Our starting design is an antibody Fv that sits across a largely helical face of its target, a MafI family immunity protein from Enterobacterales. Every structure and outcome here is a computational prediction, and none comes from an assay.

The target: MFAERIISFGRKLNGKLDQGLLDGALDYIKFNEEPLALEILCDHICEYDINVSQAEYDEVIELAKDMGFDINDAPYKHMKDLVI

The starting design: VH: EVQLVESGGGLVQPGKSLKLSCEASGFKLDYFRMHWVRQAPGRGLESVAYIRHSERRIKYADAVKGRFTVSRDNAKNLLFLQMNILKSEDTAMYYCARLHPPLDYWGQGTMVTVSS VL: DIQMTQSPSSLPASLGDRVTINCQASQDISKNINWYQQKPGKAPKLLIYYASKLADGVPSRFSGSGSGRDSSFTISSLESEDIGSYYCQQDRGYLVTFGPGTKLEIK

Modelled complex:
């Protein structure tokens, strides 16, 4: 299920993204709002310029694709600029 | 500095149309989801429309479905609200707001008055 | 859709008072609740997000709490600049909804 993958990705942002913002995004999963949870998490990454590894980027892009997001749309298209 | 500036409000007769604009500065609009929120004189805040970073997902309040259309031009940093078949109950100050749960930045609003 | 209620609707208070405003949702919204201040003639301003987090630049006299259906907002010691209307807002799902507002007045 996508919920576990979103949570797993989100935990990799511990210490990089404000904990309140991270918890708030992941909290939507318990309301069966998995698309919203991933959207918000990626919006936070872009707004706060959170650097990600190539592996983290690949993971979230595959997750977005599998969930039916268009990775050529924001926020996903902007996330490649944050890879270190 | 983040700024949002609404325009296009005015006095309009019932049944007519009006198009509002919101110009964003200090940030890239295509990084953010946006909301239109309205407030009737002396009344509370009411959500009108939600739009993603593109026009691929849009949600409307029930009161405006089928009459209002939200759109955006990310290259120009502009958000729009096309309001058709206006009713007296649409009289309100209209705000655009940056949706980053929460709505963290708001414009100053543009007033729409629907009156005979 | 999630209906929000808010009490009291009008709140006269004296400078230095502790002020509390309550908000209730029609269904469980967890901690997905935010609080806004609106001064007369101005746009709303975010004060509290995710139930209890202060927005940037917001004085520490403002606080929030709650989870599930019930939440509250508190000003620990009212100052004259705090006059205005206060709104709770849920952000579960895509389209947000607001409480009807509380008008805070200095008596």
């Amino acid at each position: 299920m996508f919920a576990e993958r979103i949570i797993s990705f989100g935990r990799k942002l511990n210490g990089k993204l404000d904990q309140g913002l991270l918890d708030g995004a992941l909290d939507y999963i318990k309301f069966n709002e998995e698309p919203l949870a991933l959207e918000i998490l990626c919006d936070h990454i872009c707004e706060y310029d959170i650097n990600v590894s190539q592996a983290e980027y690949d993971e979230v892009i595959e997750l977005a694709k599998d969930m039916g997001f268009d990775i050529n749309d924001a926020p996903y298209k902007h996330m490649k600029d944050l890879v270190i | 500095e983040v700024q949002l500036v609404e325009s296009g409000g005015g006095l309009v007769q019932p049944g007519k149309s009006l198009k509002l604009s919101c110009e964003a500065s200090g940030f890239k609009l295509d990084y953010f989801r946006m909301h239109w929120v309205r407030q009737a004189p002396g009344r509370g805040l009411e959500s009108v429309a939600y739009i993603r970073h593109s026009e691929r997902r849009i949600k409307y309040a029930d009161a405006v479905k089928g009459r209002f259309t939200v759109s955006r031009d990310n290259a120009k940093n502009l958000l729009f609200l096309q309001m058709n078949i206006l009713k007296s109950e649409d009289t309100a100050m209209y705000y655009c707001a940056r949706l980053h749960p929460p709505l963290d930045y708001w414009g100053q609003g543009t007033m729409v008055t629907v009156s005979s | 859709d999630i209906q929000m209620t808010q009490s009291p609707s009008s709140l006269p208070a004296s400078l230095g008072d502790r002020v509390t405003i309550n908000c209730q949702a029609s269904q469980d919204i967890s901690k997905n609740i935010n609080w806004y201040q609106q001064k007369p003639g101005k746009a709303p301003k975010l004060l509290i997000y995710y139930a209890s987090k202060l927005a940037d630049g917001v004085p520490s006299r403002f606080s929030g709490s709650g989870s599930g259906r019930d939440s509250s907002f508190t000003i620990s010691s009212l100052e004259s600049e705090d006059i205005g209307s206060y709104y709770c807002q849920q952000d579960r799902g895509y389209l947000v909804t607001f409480g009807p507002g509380t008008k805070l007045e200095i008596k």

HC and LC mark the antibody's heavy and light chains, each numbered sequentially. The heavy chain faces an acidic stretch, where HC Arg33, Arg52 and Arg98 form salt bridges among target Glu39, Asp43 and Glu47. The light chain lies along the target helix bearing Gly24, Asp27, Tyr28 and Phe31. We compare each variant with the baseline, meaning the best design so far.

We begin with phenylalanine in place of HC His53, a CDR-H2 residue that hydrogen-bonds to target Asp43 and rests against Ala74. The variant ranks far worse. It yields no reliable pose, so we can only infer that a larger ring with no hydrogen-bonding atoms suits this acidic neighbourhood poorly.

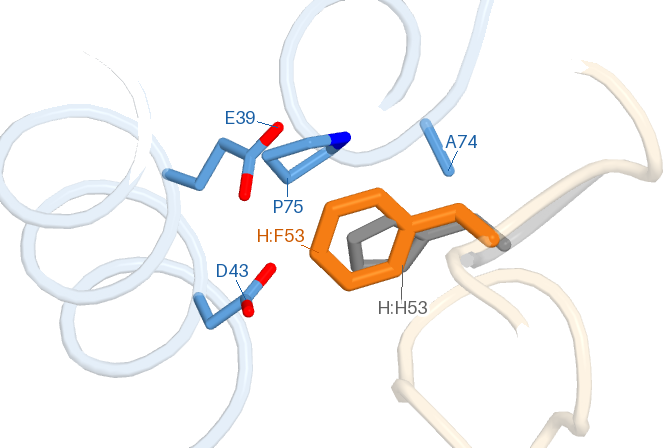
Phenylalanine in place of HC His53, laid onto the earlier pose near target Glu39, Asp43 and Ala74, with the old side chain gray, the new one orange and target residues blue. These views use one predicted model apiece and draw its polar contacts as dashes; only those that persist from model to model count as bonds in the text.

Next comes aspartate in place of LC Asn32, which lies against target Tyr28 from CDR-L1. This ranks worse, and its placement is uncertain. The size hardly changes, so the likely trouble is a negative charge beside aromatic rings and target Asp27.

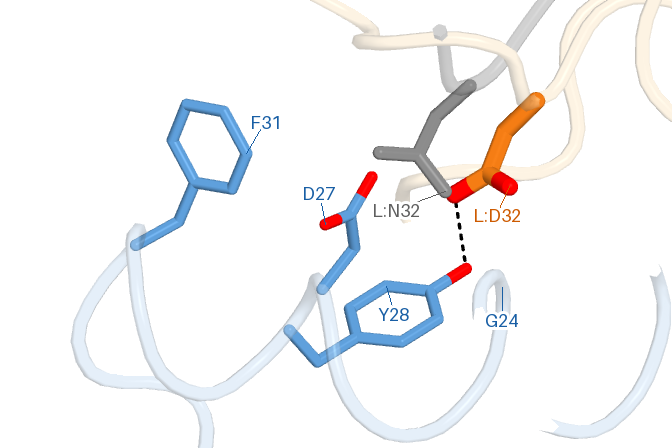
Aspartate in place of LC Asn32, with target Gly24, Asp27, Tyr28 and Phe31.

In CDR-L3 we have glycine in place of LC Arg92 together with serine in place of LC Gly93. The arginine leans on target Phe31, while the original glycine grazes Tyr28 and Leu36. The pair ranks worse, with no dependable pose. Lost packing or an altered loop shape could be responsible, but we cannot separate the mutations.

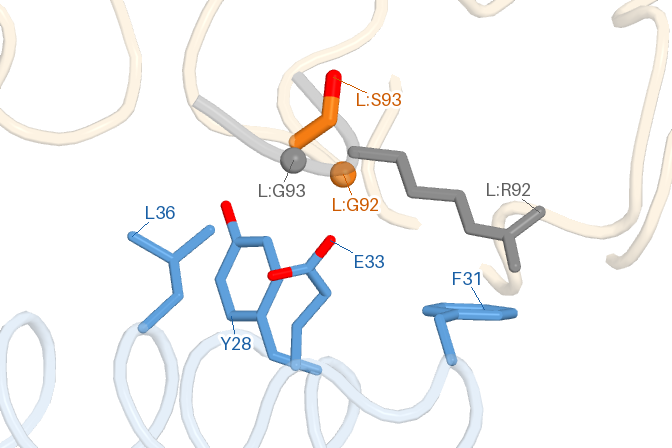
Glycine in place of LC Arg92 and serine in place of LC Gly93, with target Tyr28, Phe31, Glu33 and Leu36.

Now consider proline in place of HC Arg52. This CDR-H2 arginine forms a salt bridge with target Glu39, touches Phe69 and hydrogen-bonds to the backbone of Ala74. The ranking is about the same, so the baseline stays. Proline makes no consistent target contact, while LC Asn32 picks up target Phe31. Apparently the arginine is less essential than it looks.

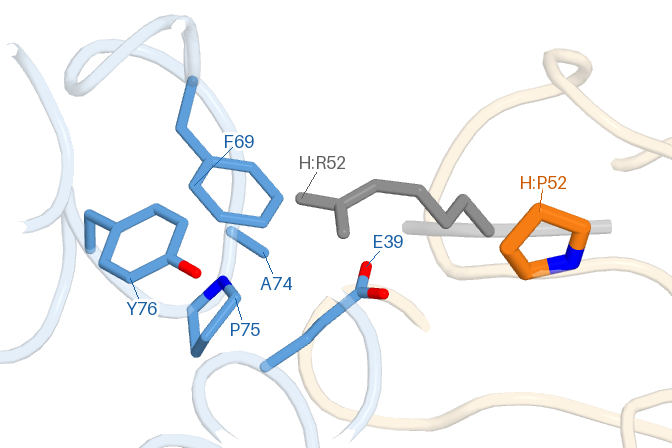
Proline in place of HC Arg52, with target Glu39, Phe69 and Ala74.

Nearby, glycine goes in place of HC Tyr50, which only brushes target Glu39. The result ranks worse and has no trustworthy pose. So faint a contact explains little; perhaps the ring supports the antibody's own loops.

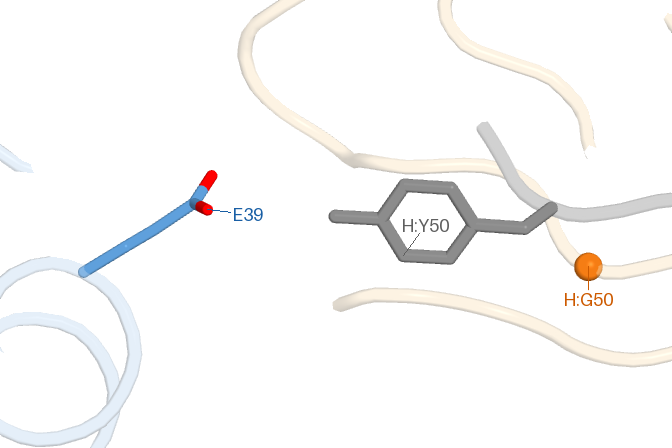
Glycine in place of HC Tyr50, with target Glu39.

Back in CDR-L1, we try leucine in place of LC Asn32, the neighbour of target Tyr28. This variant ranks far better and becomes the baseline. Leucine nestles among target Gly24, Asp27, Tyr28 and Phe31, although HC His100 loses its hydrogen bond to target Glu47. A glycine on a helix leaves a hollow, here bordered by aromatic rings, and a medium-sized hydrophobic side chain plausibly fills it.

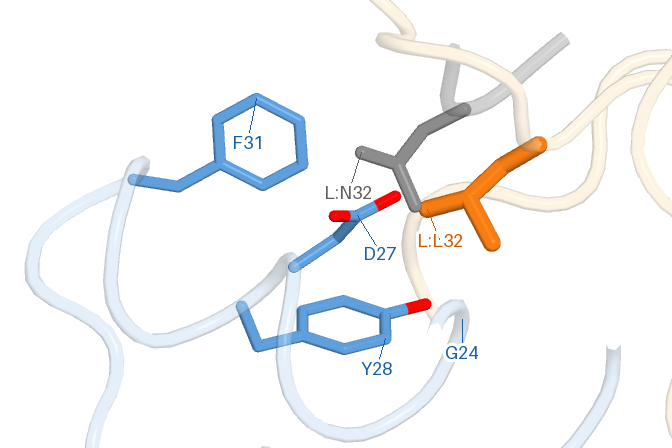
Leucine in place of LC Asn32, with target Gly24, Asp27, Tyr28 and Phe31.

What about arginine in place of LC Tyr50? In the baseline, this CDR-L2 tyrosine covers target Gly20, Asp23, Gly24 and Asp27, hydrogen-bonding to the last. It ranks far worse. Arginine finds no stable contact, HC His100 stops packing against target Glu47 and Tyr48, and LC Ser30 loses its bond to target Asp27. Despite the nearby acids, this flat patch seems to prefer a ring to a flexible positive charge.

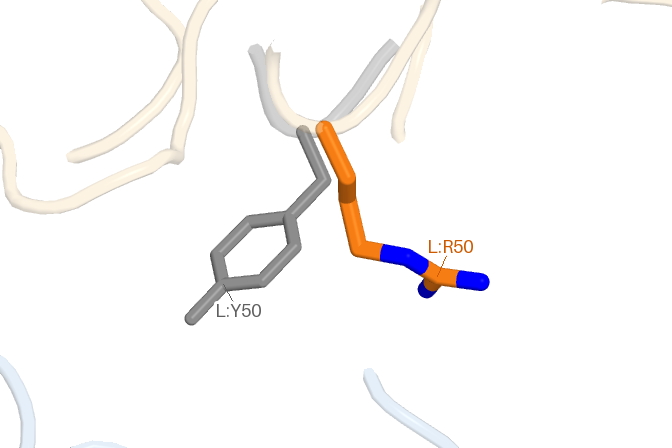
Arginine in place of LC Tyr50, with the old binder laid onto the new pose and no target residue near enough to draw.

Then we have phenylalanine in place of LC Asp28, a CDR-L1 residue just within reach of target Phe31. The ranking hardly moves, and the mutation is not kept. The new ring does meet Phe31, HC Arg56 gains a salt bridge to target Asp70, and HC His100 regains its bond to target Glu47. These added contacts do not explain the flat result.

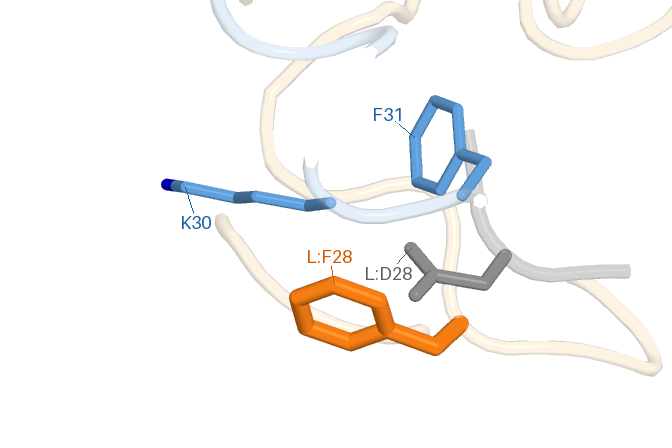
Phenylalanine in place of LC Asp28, with target Lys30 and Phe31.

Over in CDR-H1, glutamate goes in place of HC Tyr31, which rests on target Cys46 and His78. This one ranks worse. Glutamate keeps His78 but loses Cys46, while HC Arg56 again reaches target Asp70. A narrow acidic side chain is probably a poor substitute for a broad ring on an already acidic surface.

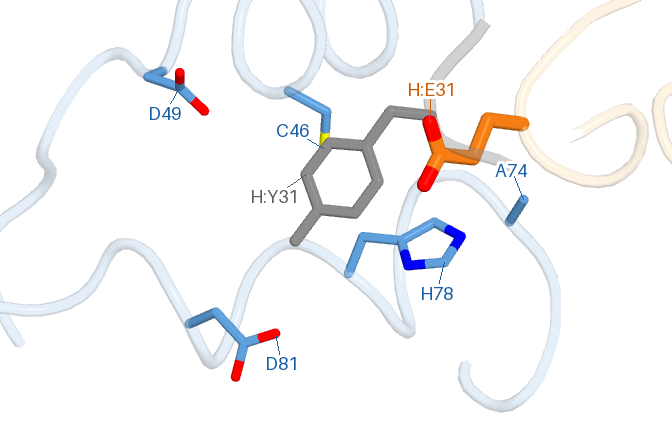
Glutamate in place of HC Tyr31, with target Cys46, Asp49, His78 and Asp81.

Now take tyrosine in place of LC Leu32, amid target Gly24, Asp27, Tyr28 and Phe31. The variant ranks far worse and cannot be placed with confidence. Taken with asparagine, aspartate and leucine, this suggests a hollow that welcomes a nonpolar group but lacks room for tyrosine.

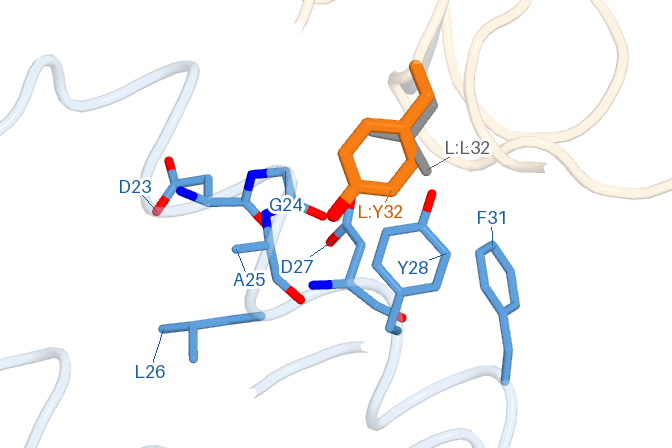
Tyrosine in place of LC Leu32, laid onto the earlier pose near target Gly24, Asp27, Tyr28 and Phe31.

In CDR-H2, we turn to aspartate in place of HC Ser54, which scarcely reaches target Asp73. It ranks better and joins the leucine in the baseline. The new aspartate sits close to Asp73, where like charges should repel, so the contacts leave this gain unexplained.

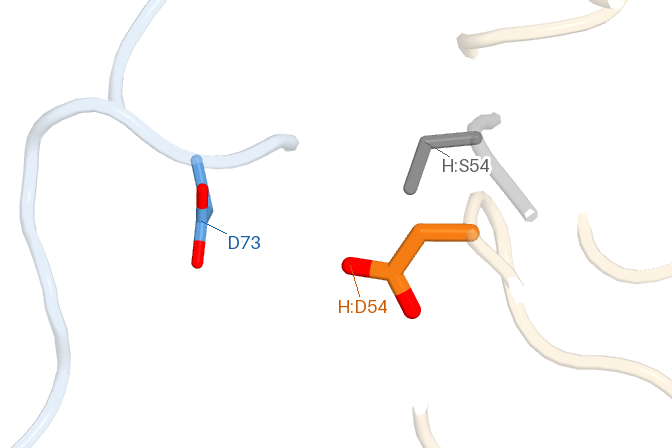
Aspartate in place of HC Ser54, with target Asp73.

The next variant combines leucine in place of HC Tyr31 with alanine in place of LC Arg92. The tyrosine touches target Cys46 and His78, and the arginine touches Phe31. Together they rank far worse. Both replacements keep those partners, and leucine adds target Pro75. Other contacts come and go, with HC His53 leaving target Glu39 and Ala74, and HC His100 no longer packing against Glu47. The heavy chain may be sitting differently, but neither mutation alone can be blamed.

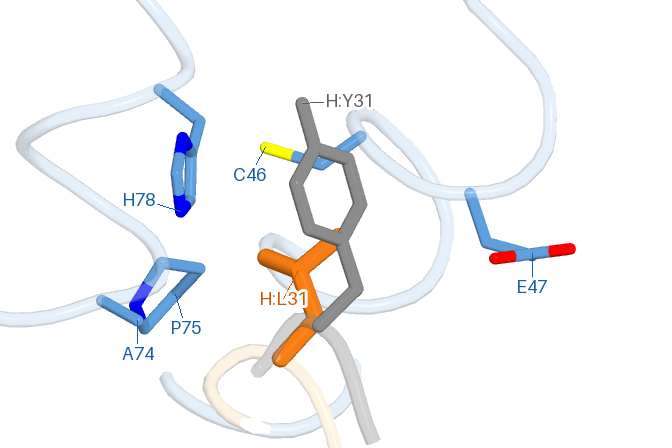
Leucine in place of HC Tyr31, with target Cys46, Pro75 and His78.

Here is lysine in place of HC Arg56, the CDR-H2 salt-bridge partner of target Asp73. It ranks about level with the baseline, which stands. Lysine preserves the bridge, and LC Asp28 gains one with target Lys30. Either positive side chain seems to serve.

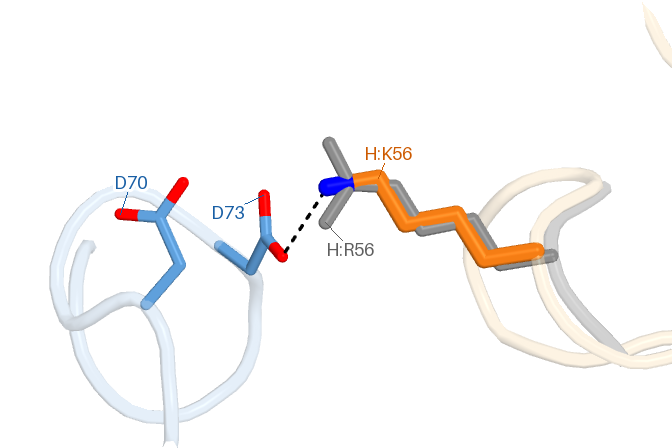
Lysine in place of HC Arg56, with target Asp70 and Asp73.

Moving to CDR-H3, we put alanine in place of HC Pro102, which skims target Leu21. The ranking is far worse. Alanine has no lasting target contact, and although HC Arg52 and Arg57 gain salt bridges, packing is lost between HC Tyr31 and target Cys46, HC His53 and target Glu39, and HC Pro101 and target Ile40. Proline restricts the backbone, so it probably holds this loop in shape.

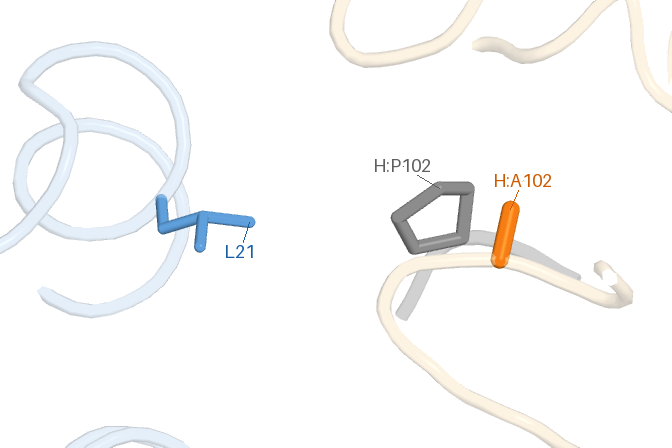
Alanine in place of HC Pro102, with target Leu21.

Another pair brings tryptophan in place of HC Phe32 and alanine in place of LC Tyr50. The CDR-H1 phenylalanine lies against target Glu47, and the tyrosine spans the target helix from Gly20 to Asp27. This ranks far worse, without a reliable pose. Losing the tyrosine ring would fit the earlier arginine result, though crowding by tryptophan could also contribute.

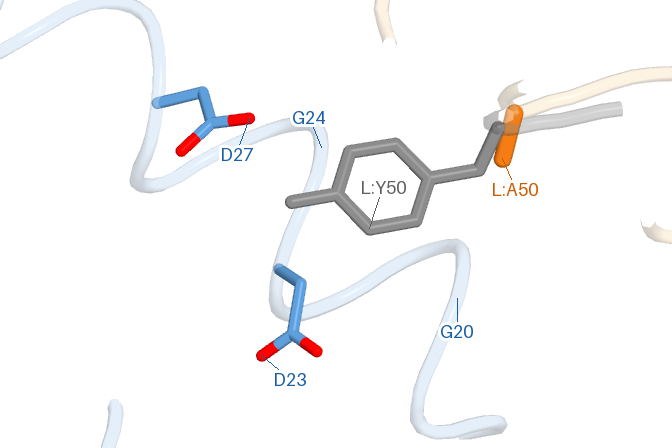
Alanine in place of LC Tyr50, with target Gly20, Asp23, Gly24 and Asp27.

Consider histidine in place of HC Arg52 alongside threonine in place of HC His100. The arginine pairs with target Glu39, while the CDR-H3 histidine touches target His44, Glu47 and Tyr48 and hydrogen-bonds to Glu47. The ranking is essentially unchanged, and neither mutation is kept. The new histidine hydrogen-bonds to Glu39, and threonine makes only glancing contacts. Both positions seem tolerant, unless opposing effects cancel.

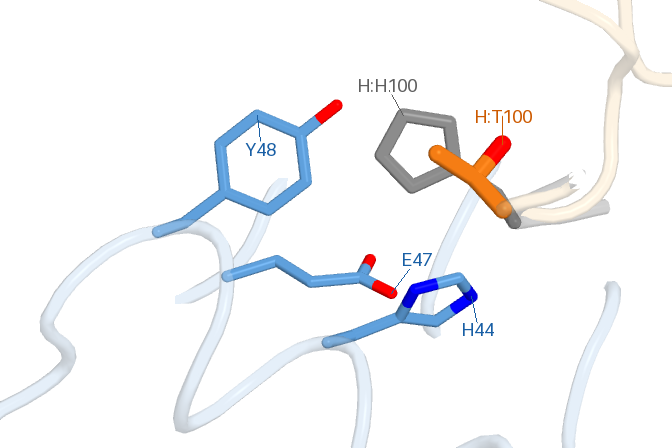
Threonine in place of HC His100, with target His44, Glu47 and Tyr48.

Lysine in place of HC Arg56 now returns, accompanied by glycine in place of HC Pro101. The arginine bridges to target Asp73, and the CDR-H3 proline rests on target Ile40. This variant ranks better and becomes the baseline. Lysine keeps the bridge, the glycine backbone hydrogen-bonds to target Glu47, and HC Tyr31 gains a bond to target Asp81. Among the losses are the bond from HC His53 to target Asp43 and the contact of LC Leu32 with target Asp27. Since lysine alone makes little difference, glycine probably drives the gain, perhaps by freeing the backbone to approach Glu47.

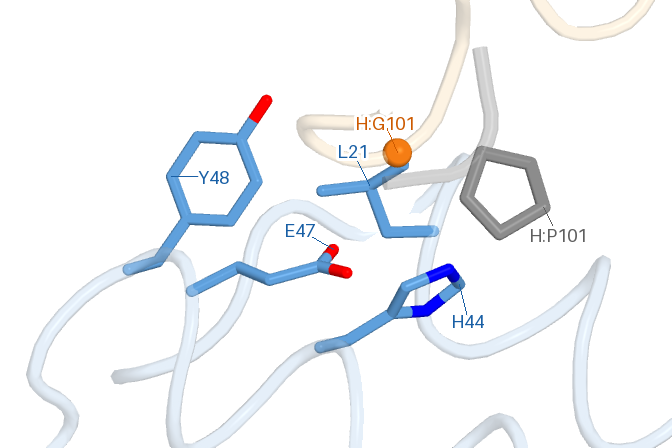
Glycine in place of HC Pro101, with the old binder laid onto the new pose near target Leu21, His44, Glu47 and Tyr48.

That variant is the best overall. It carries LC Leu32 with HC Asp54, Lys56 and Gly101, ranks far better than the start, and has a confidently predicted interface.

The final design: VH: EVQLVESGGGLVQPGKSLKLSCEASGFKLDYFRMHWVRQAPGRGLESVAYIRHDEKRIKYADAVKGRFTVSRDNAKNLLFLQMNILKSEDTAMYYCARLHGPLDYWGQGTMVTVSS VL: DIQMTQSPSSLPASLGDRVTINCQASQDISKLINWYQQKPGKAPKLLIYYASKLADGVPSRFSGSGSGRDSSFTISSLESEDIGSYYCQQDRGYLVTFGPGTKLEIK

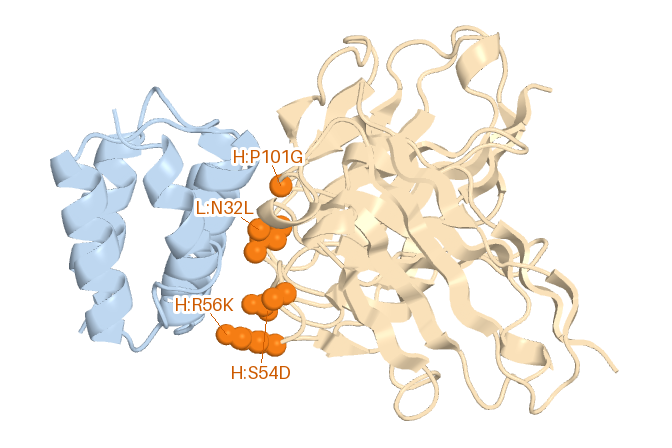
The whole final complex, with the target pale blue, the binder pale orange and the side chains that differ from the start as orange spheres.

So what does this target want? Along its helix from Gly20 to Phe31, the predictions favor a medium-sized hydrophobic side chain at LC position 32 and a tyrosine at LC position 50. Near target His78, they favor keeping HC Tyr31. HC His53 is preferred over phenylalanine, though its bond to target Asp43 appears dispensable. Positive side chains such as HC Arg33 and Lys56 meet the target's acids, yet charge is an incomplete guide, since HC Arg52 is replaceable and aspartate is favored at HC position 54. In CDR-H3, the preference is for a flexible HC Gly101 beside a rigid Pro102.

The predictions argue against an acid or a bulky ring at LC position 32, arginine at LC position 50 and glutamate at HC position 31. They also argue against trimming HC Tyr50 or Pro102, which seem to matter despite hardly meeting the target.